Interviewer: The target is a DUF4351 domain-containing protein from Cyanophyceae, possibly just one domain of it: MEFATSRQQRGHEEGMQQALEKKIDFLSKFSRIVGFQQGLETGLEKGFHQGLQEGLQKSKQEDIIRILEVRFETISLELRELVGNIDELEVLEILLVQAVKTPSKEKFASVANGIT

The starting binder is a nanobody: QVQLVESGGGLVQAGGTLKLSCAASGSTSGIILMAWYRQAPGKQRELVASITRQGITKYADSVKGRFTISKDNAENTLYLRMNSLKPEDTAVYYCKALARFRGERDPYWGQGTQVTVSS

Backbone model:
Amino acid sequence: MEFATSRQQRGHEEGMQQALEKKIDFLSKFSRIVGFQQGLETGLEKGFHQGLQEGLQKSKQEDIIRILEVRFETISLELRELVGNIDELEVLEILLVQAVKTPSKEKFASVANGIT
Amino acid sequence: QVQLVESGGGLVQAGGTLKLSCAASGSTSGIILMAWYRQAPGKQRELVASITRQGITKYADSVKGRFTISKDNAENTLYLRMNSLKPEDTAVYYCKALARFRGERDPYWGQGTQVTVSS
């Protein structure tokens, strides 16, 4: 059994401390990388879902206006703003059908005002 | 404010029928549209059917011909009659009201009622 001198003992302890510090630093970096990746994945999922919903809302608004323009040529600014301020999908789905079915843009506006 | 309470959920065999109810209370005169939504485990909440104050209805394609939305204005109650139920109809069903107060439209939700369809 060999005993280390006081200098050798201190060198061994410093080496073990440095190895521990390297391990802790690695685990810290790994945790930051995992945390960043998890945060990025969560943000991308939320952003995609929200963007898809907003895109669907805008697409339905544009479709309603396009249908009305095809059928009735001109759309007042007031009617455009009315449709553009509707973001409830259940309302937009009803109005899409009504844009096809109503006999006039005035009748469409009456229906839209009755449910907004 | 509007409060919504669903009832009528339960366990039913495939091919069966259920009738859901949603009692609305509070400031119900502002309600302009009511709807049923559902959420299956692991899925996003989806619109099942809606009805306007004037009685205009809309259904999801997956339930057309099987489900009927209706309302009783005197009782402030929304109904969903579900016929020919399938296991894929299994979900928590939520009542929604869209109400107009002081020029703003606000959504109100019930707590949901469980519907389970066994094969």

With each chain numbered sequentially, where do they meet?

Designer: On a largely helical patch. The target's Glu90 forms a salt bridge with the nanobody's Lys96 and hydrogen-bonds to its Tyr37. CDR3 also reaches target Glu88 and the terminal Thr116, while CDR2 lies along Glu93, Gly114 and Ile115. Every structure and outcome here is computed, so even believable effects on binding remain unmeasured.

Interviewer: What does the first round change in the nanobody?

Designer: Ile56Leu/Leu98Pro/Arg105Ser. Ile56 grazes target Ile94, Gln98 and Val111. Leu98 rests on Glu88, and Arg105 pairs with that glutamate while touching Asn85 and Thr116. The modelled interface deteriorates sharply, leaving no reliable pose. Serine cannot keep the salt bridge, and proline may distort CDR3.

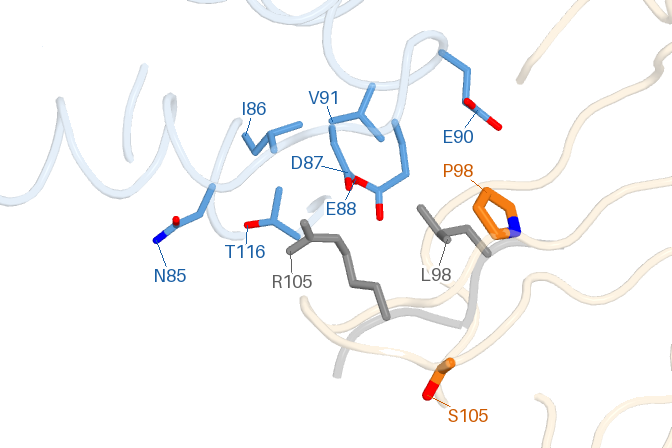
Arg105Ser and Leu98Pro overlaid on the earlier pose near Asn85, Glu88 and Thr116, with old side chains gray, new ones orange and target residues blue. Each close-up shows one of several predicted models, with close polar atoms joined by dashes; the text follows the consensus of the predictions, so the two can differ.

Interviewer: And Leu33Thr/Ile56Leu?

Designer: Leu33 lies against target Glu90, and Ile56 has only those glancing contacts. The modelled interface improves, making this the best design so far. Leu56 packs against Ile94 and Gln98, while Thr33 brushes Glu90, Val91 and Ile115. The nanobody's Ala35 and Ser50 now engage Glu90, and its Leu47 meets Leu89. A smaller residue at 33 may let the surfaces settle together, though either mutation could be responsible.

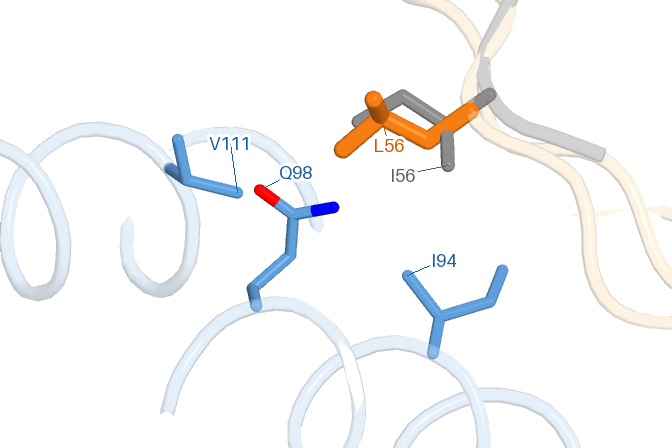
Ile56Leu beside target Ile94, Gln98 and Val111.

Interviewer: Building on that, what about Ile32Leu/Thr57Arg/Arg100Trp?

Designer: Ile32 and Arg100 both lean on target Thr116, with Arg100 hydrogen-bonding to its backbone, and Thr57 skims Ile94. There is a large deterioration in the modelled interface, and the placement becomes uncertain. Tryptophan may be a poor substitute for a flexible, positive hydrogen-bond donor.

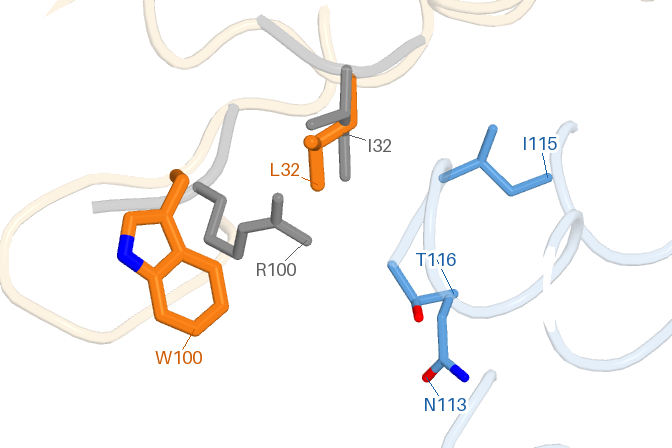
Arg100Trp and Ile32Leu overlaid on the earlier pose near target Asn113, Ile115 and Thr116.

Interviewer: How does Gln54Asn/Leu56Ile fare?

Designer: Gln54 hydrogen-bonds to the backbone of target Gly114, and Leu56 sits on Ile94 and Gln98. The modelled interface deteriorates badly, with no dependable pose. The starting design accommodates Ile56, so I suspect the shorter reach of asparagine, or the combination.

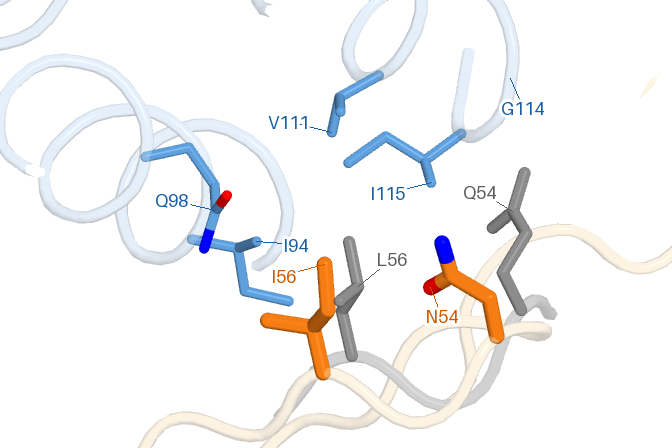
Leu56Ile and Gln54Asn near target Ile94, Gln98 and Gly114.

Interviewer: What happens with Arg100Glu/Arg105Ile?

Designer: Both arginines touch target Thr116, and Arg105 also holds Asn85 and Glu88. Without them the modelled interface deteriorates severely, and no pose is convincing. Removing two positive charges and adding a negative one probably suits this acidic region poorly.

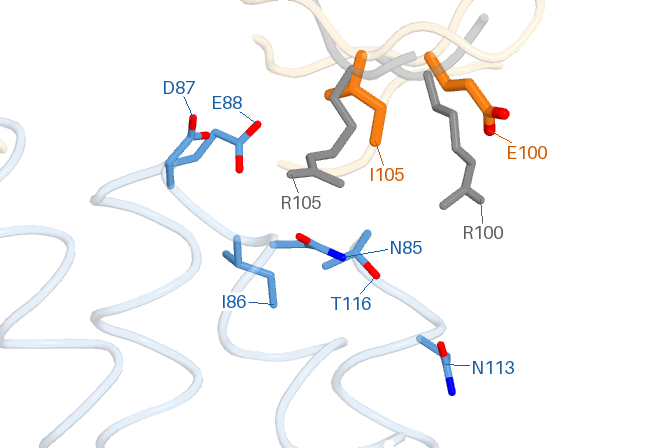
Arg105Ile and Arg100Glu overlaid on the earlier pose near target Asn85, Glu88 and Thr116.

Interviewer: And Ala35Val/Arg105Asp?

Designer: Ala35 nestles against target Glu90, and Arg105 bridges to Glu88. Here the modelled interface deteriorates greatly, leaving the docking unresolved. Aspartate could repel Glu88 and neighbouring Asp87, and valine may crowd Glu90.

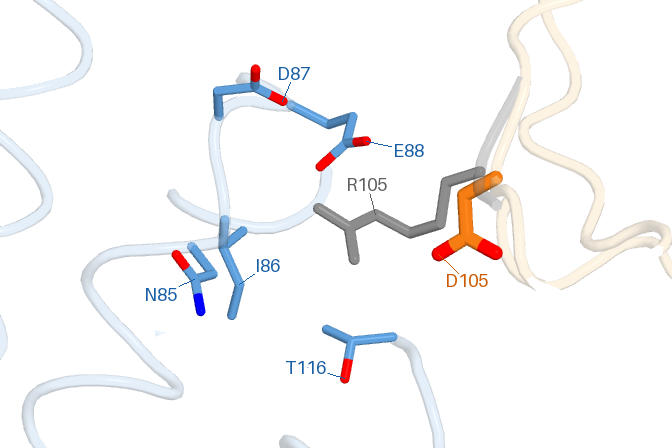
Arg105Asp overlaid on the earlier pose near target Asp87 and Glu88.

Interviewer: What comes of Ala35Asn/Ile51Val/Gln54Tyr?

Designer: Ala35 contacts target Glu90, Ile51 just reaches Ile94, and Gln54 bonds to Gly114. A steep deterioration of the modelled interface follows, without a trustworthy pose. Extra bulk at 35 or a rigid ring at 54 might not fit.

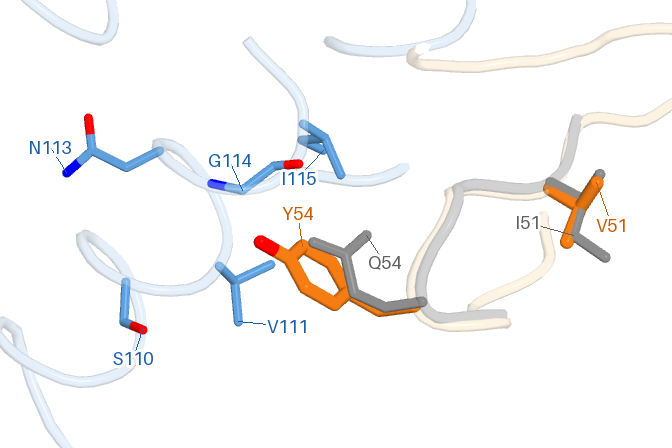
Gln54Tyr and Ile51Val overlaid on the earlier pose near target Val111, Gly114 and Ile115.

Interviewer: Next is Gln54Gly/Arg100Gln.

Designer: The original residues hydrogen-bond to the target's backbone at Gly114 and Thr116, respectively. The modelled interface deteriorates heavily and has no settled arrangement. Glycine offers no side chain, and glutamine lacks arginine's reach and charge, so both holds on the target's tail may slip.

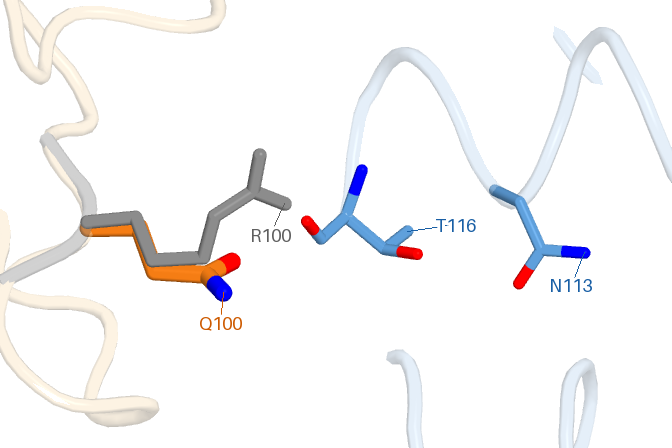
Arg100Gln overlaid on the earlier pose near target Asn113 and Thr116.

Interviewer: What about Ile32Val/Leu56Gln/Leu98Trp?

Designer: These positions cover target Thr116, the Ile94 and Gln98 pair, and Glu88, in that order. Again the modelled interface deteriorates sharply, with no credible pose. Glutamine would put a polar group against hydrophobic Ile94, and tryptophan may be too large beside Glu88.

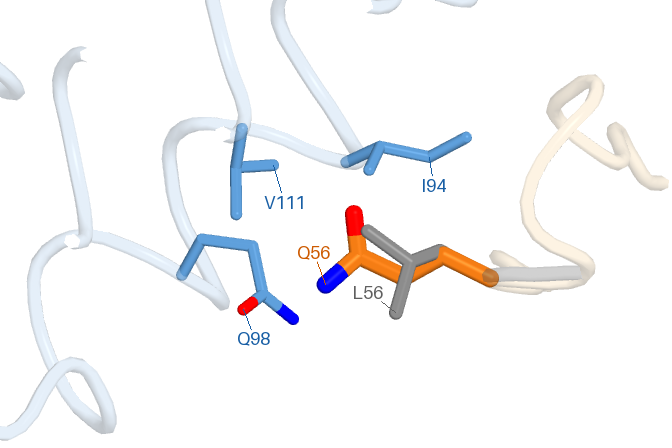
Leu56Gln overlaid on the earlier pose near target Ile94, Gln98 and Val111.

Interviewer: And Thr52Ile/Leu56Trp?

Designer: Thr52 fits against target Ile94 and Ile115, with Leu56 alongside on Ile94 and Gln98. The deterioration of the modelled interface is large, and the pose is doubtful. Hydrophobic residues suit this patch in principle, but enlarging both may overfill it.

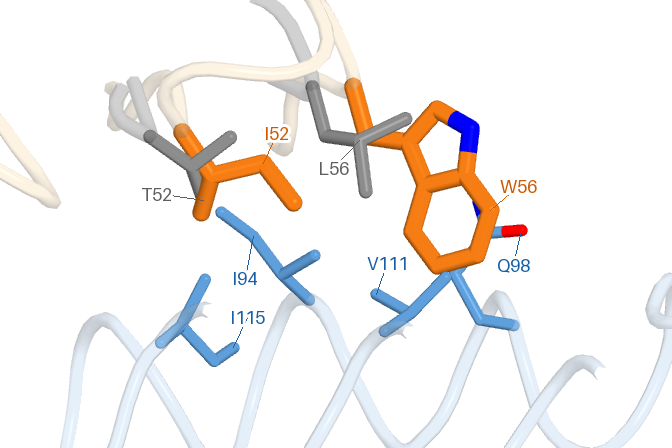
Leu56Trp and Thr52Ile near target Ile94, Gln98 and Ile115.

Interviewer: Where does Thr33Pro/Thr57Tyr/Leu98Arg lead?

Designer: Thr33 lightly contacts target Glu90, Val91 and Ile115, Thr57 skims Ile94, and Leu98 rests on Glu88. The modelled interface deteriorates drastically, and the nanobody finds no clear position. Proline removes a backbone hydrogen-bond donor and could reshape CDR1, though it is only one suspect.

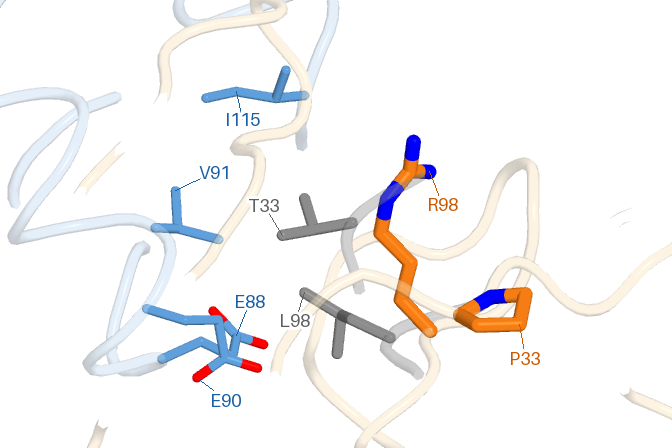
Leu98Arg and Thr33Pro overlaid on the earlier pose near target Glu88, Glu90 and Val91.

Interviewer: How about Gln54Leu/Thr57Ile?

Designer: Gln54 supplies the bond to target Gly114, while Thr57 hardly meets Ile94. With this pair the modelled interface deteriorates severely, yielding no reliable pose. Leucine's side chain cannot hydrogen-bond, which may matter more than the change at the peripheral position 57.

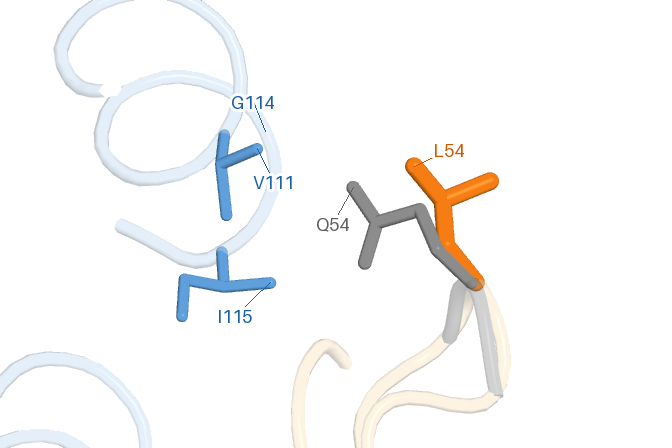
Gln54Leu overlaid on the earlier pose near target Val111, Gly114 and Ile115.

Interviewer: And Gln54Asp/Arg100His?

Designer: These replace the backbone partners of target Gly114 and Thr116. The modelled interface deteriorates by a wide margin, and its geometry is uncertain. Aspartate cannot normally donate a side-chain hydrogen bond, and histidine is shorter than arginine and mostly neutral, so either could loosen the tail.

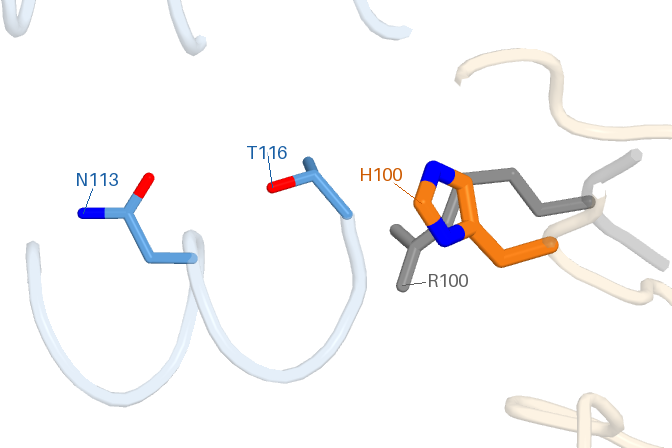
Arg100His near target Asn113 and Thr116.

Interviewer: What does Arg53Glu/Leu98Arg do?

Designer: Arg53 has no lasting target contact, and Leu98 lies on Glu88. The result is a major deterioration of the modelled interface, with no firm pose. Arginine near Glu88 sounds attractive, but leucine's shape may matter more there. Glutamate also adds negative charge near an acidic site.

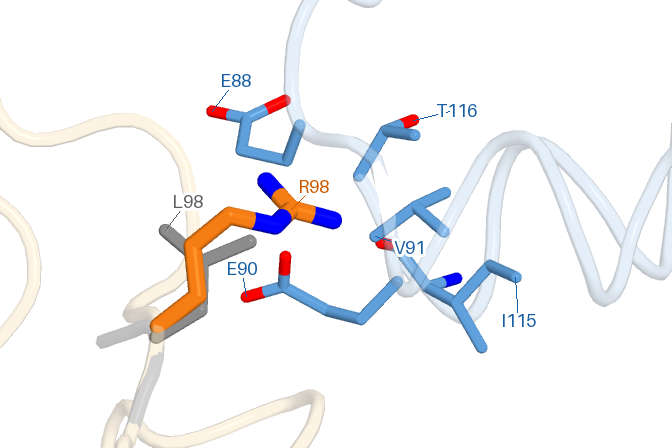
Leu98Arg overlaid on the earlier pose near target Glu88, Glu90 and Thr116.

Interviewer: Then Ala35Tyr/Thr52Arg?

Designer: Ala35 sits against target Glu90, and Thr52 against Ile94 and Ile115. The modelled interface deteriorates greatly, leaving no believable placement. Both replacements are much larger and probably clash, and arginine would bring charge onto a hydrophobic patch.

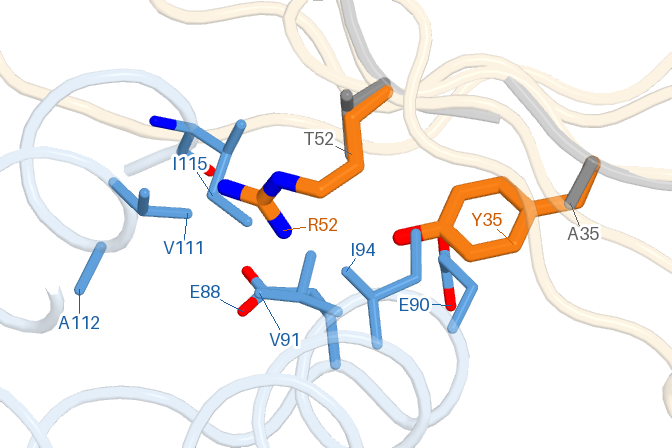
Thr52Arg and Ala35Tyr overlaid on the earlier pose near target Glu90, Ile94 and Ile115.

Interviewer: And Leu56Tyr/Leu98Tyr?

Designer: One leucine covers target Ile94 and Gln98, the other Glu88. The modelled interface deteriorates steeply, and no pose stands out. As with tryptophan at these positions, aromatic rings may need more room than is available.

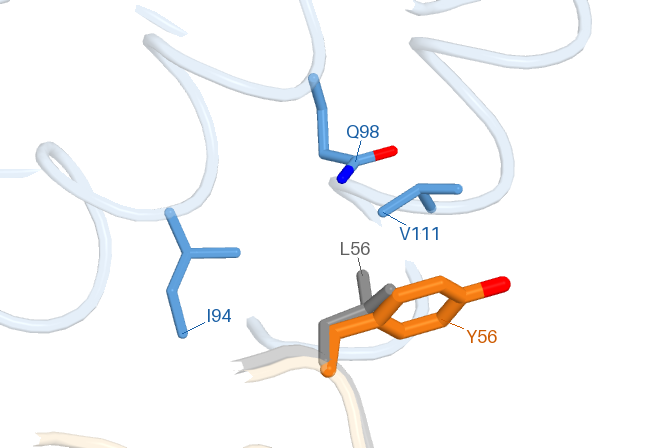
Leu56Tyr overlaid on the earlier pose near target Ile94, Gln98 and Val111.

Interviewer: What about Ile32Arg/Arg53Asn/Asp106Glu?

Designer: Ile32 leans on target Thr116, while Arg53 and Asp106 make no consistent contact. The modelled interface improves greatly, and this becomes the best design so far. Arg32 hydrogen-bonds to the backbone of Asn113, Gly114 and Thr116 and packs against Ile115 and Thr116. Asn53 bonds to the backbone of Gly114, and Glu106 stays uninvolved. The nanobody's Thr33 and Gln54 gain contacts with Ile115, and its Tyr37 packs against Glu90. The new donors probably satisfy exposed carbonyls at the helix end, though their separate contributions are unknown.

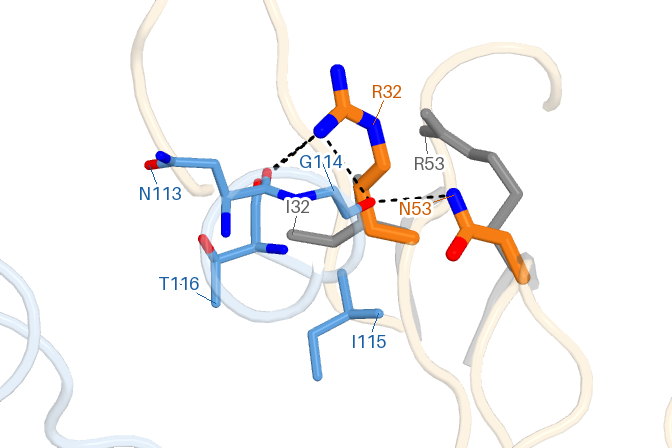
Ile32Arg and Arg53Asn beside target Asn113, Gly114, Ile115 and Thr116.

Interviewer: From that design, what does Lys58Phe/Pro107Ser do?

Designer: Lys58 touches target Glu93 and Val97 and forms a salt bridge with Glu93, whereas Pro107 has no steady partner. The modelled interface improves, so both mutations are kept. Phe58 packs against Glu93 without the salt bridge, and Ser107 has no steady partner either. Leu98 now reaches Thr116. Arg100 loses a hydrogen bond to Thr116, though it keeps one to the backbone, and Arg105 stops packing on Glu88 but remains paired with it. These contacts do not clearly explain the gain.

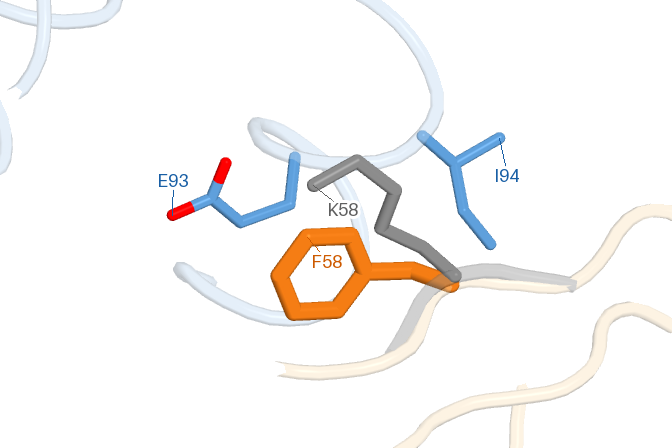
Lys58Phe beside target Glu93 and Ile94, with the old binder overlaid on the new pose.

Interviewer: Which design is best overall?

Designer: The one carrying Ile32Arg/Leu33Thr/Arg53Asn/Ile56Leu/Lys58Phe/Asp106Glu/Pro107Ser. Its interface is confidently predicted and greatly improved over the start. Its sequence is: QVQLVESGGGLVQAGGTLKLSCAASGSTSGIRTMAWYRQAPGKQRELVASITNQGLTFYADSVKGRFTISKDNAENTLYLRMNSLKPEDTAVYYCKALARFRGERESYWGQGTQVTVSS

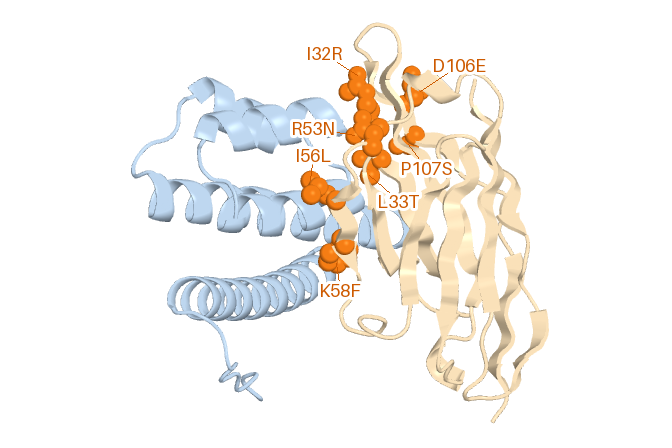
The whole final complex, target pale blue and binder pale orange, with side chains that differ from the start as orange spheres.

Interviewer: So what does this target want from a binder?

Designer: The predictions favor three features. First come partners for the target's acids: Lys96, Tyr37 and Ser50 around Glu90, with small Ala35 and Thr33 nearby, and Arg105 and Leu98 at Glu88. Second come hydrogen bonds to the target's backbone from Asn113 to Thr116, supplied by Arg32, Thr33, Asn53 and Arg100. Third is modestly sized packing, with Thr52, Gln54 and Leu56 covering target Ile94, Gln98 and Ile115. Phe58 shows that an aromatic ring can fit beside Glu93.

The predictions disfavor extra bulk at nanobody positions 35, 52, 56 and 98, proline at 33 or 98, and replacing Gln54, Arg100 or Arg105. Every round changes several residues, so these warnings apply most firmly to the combinations tried.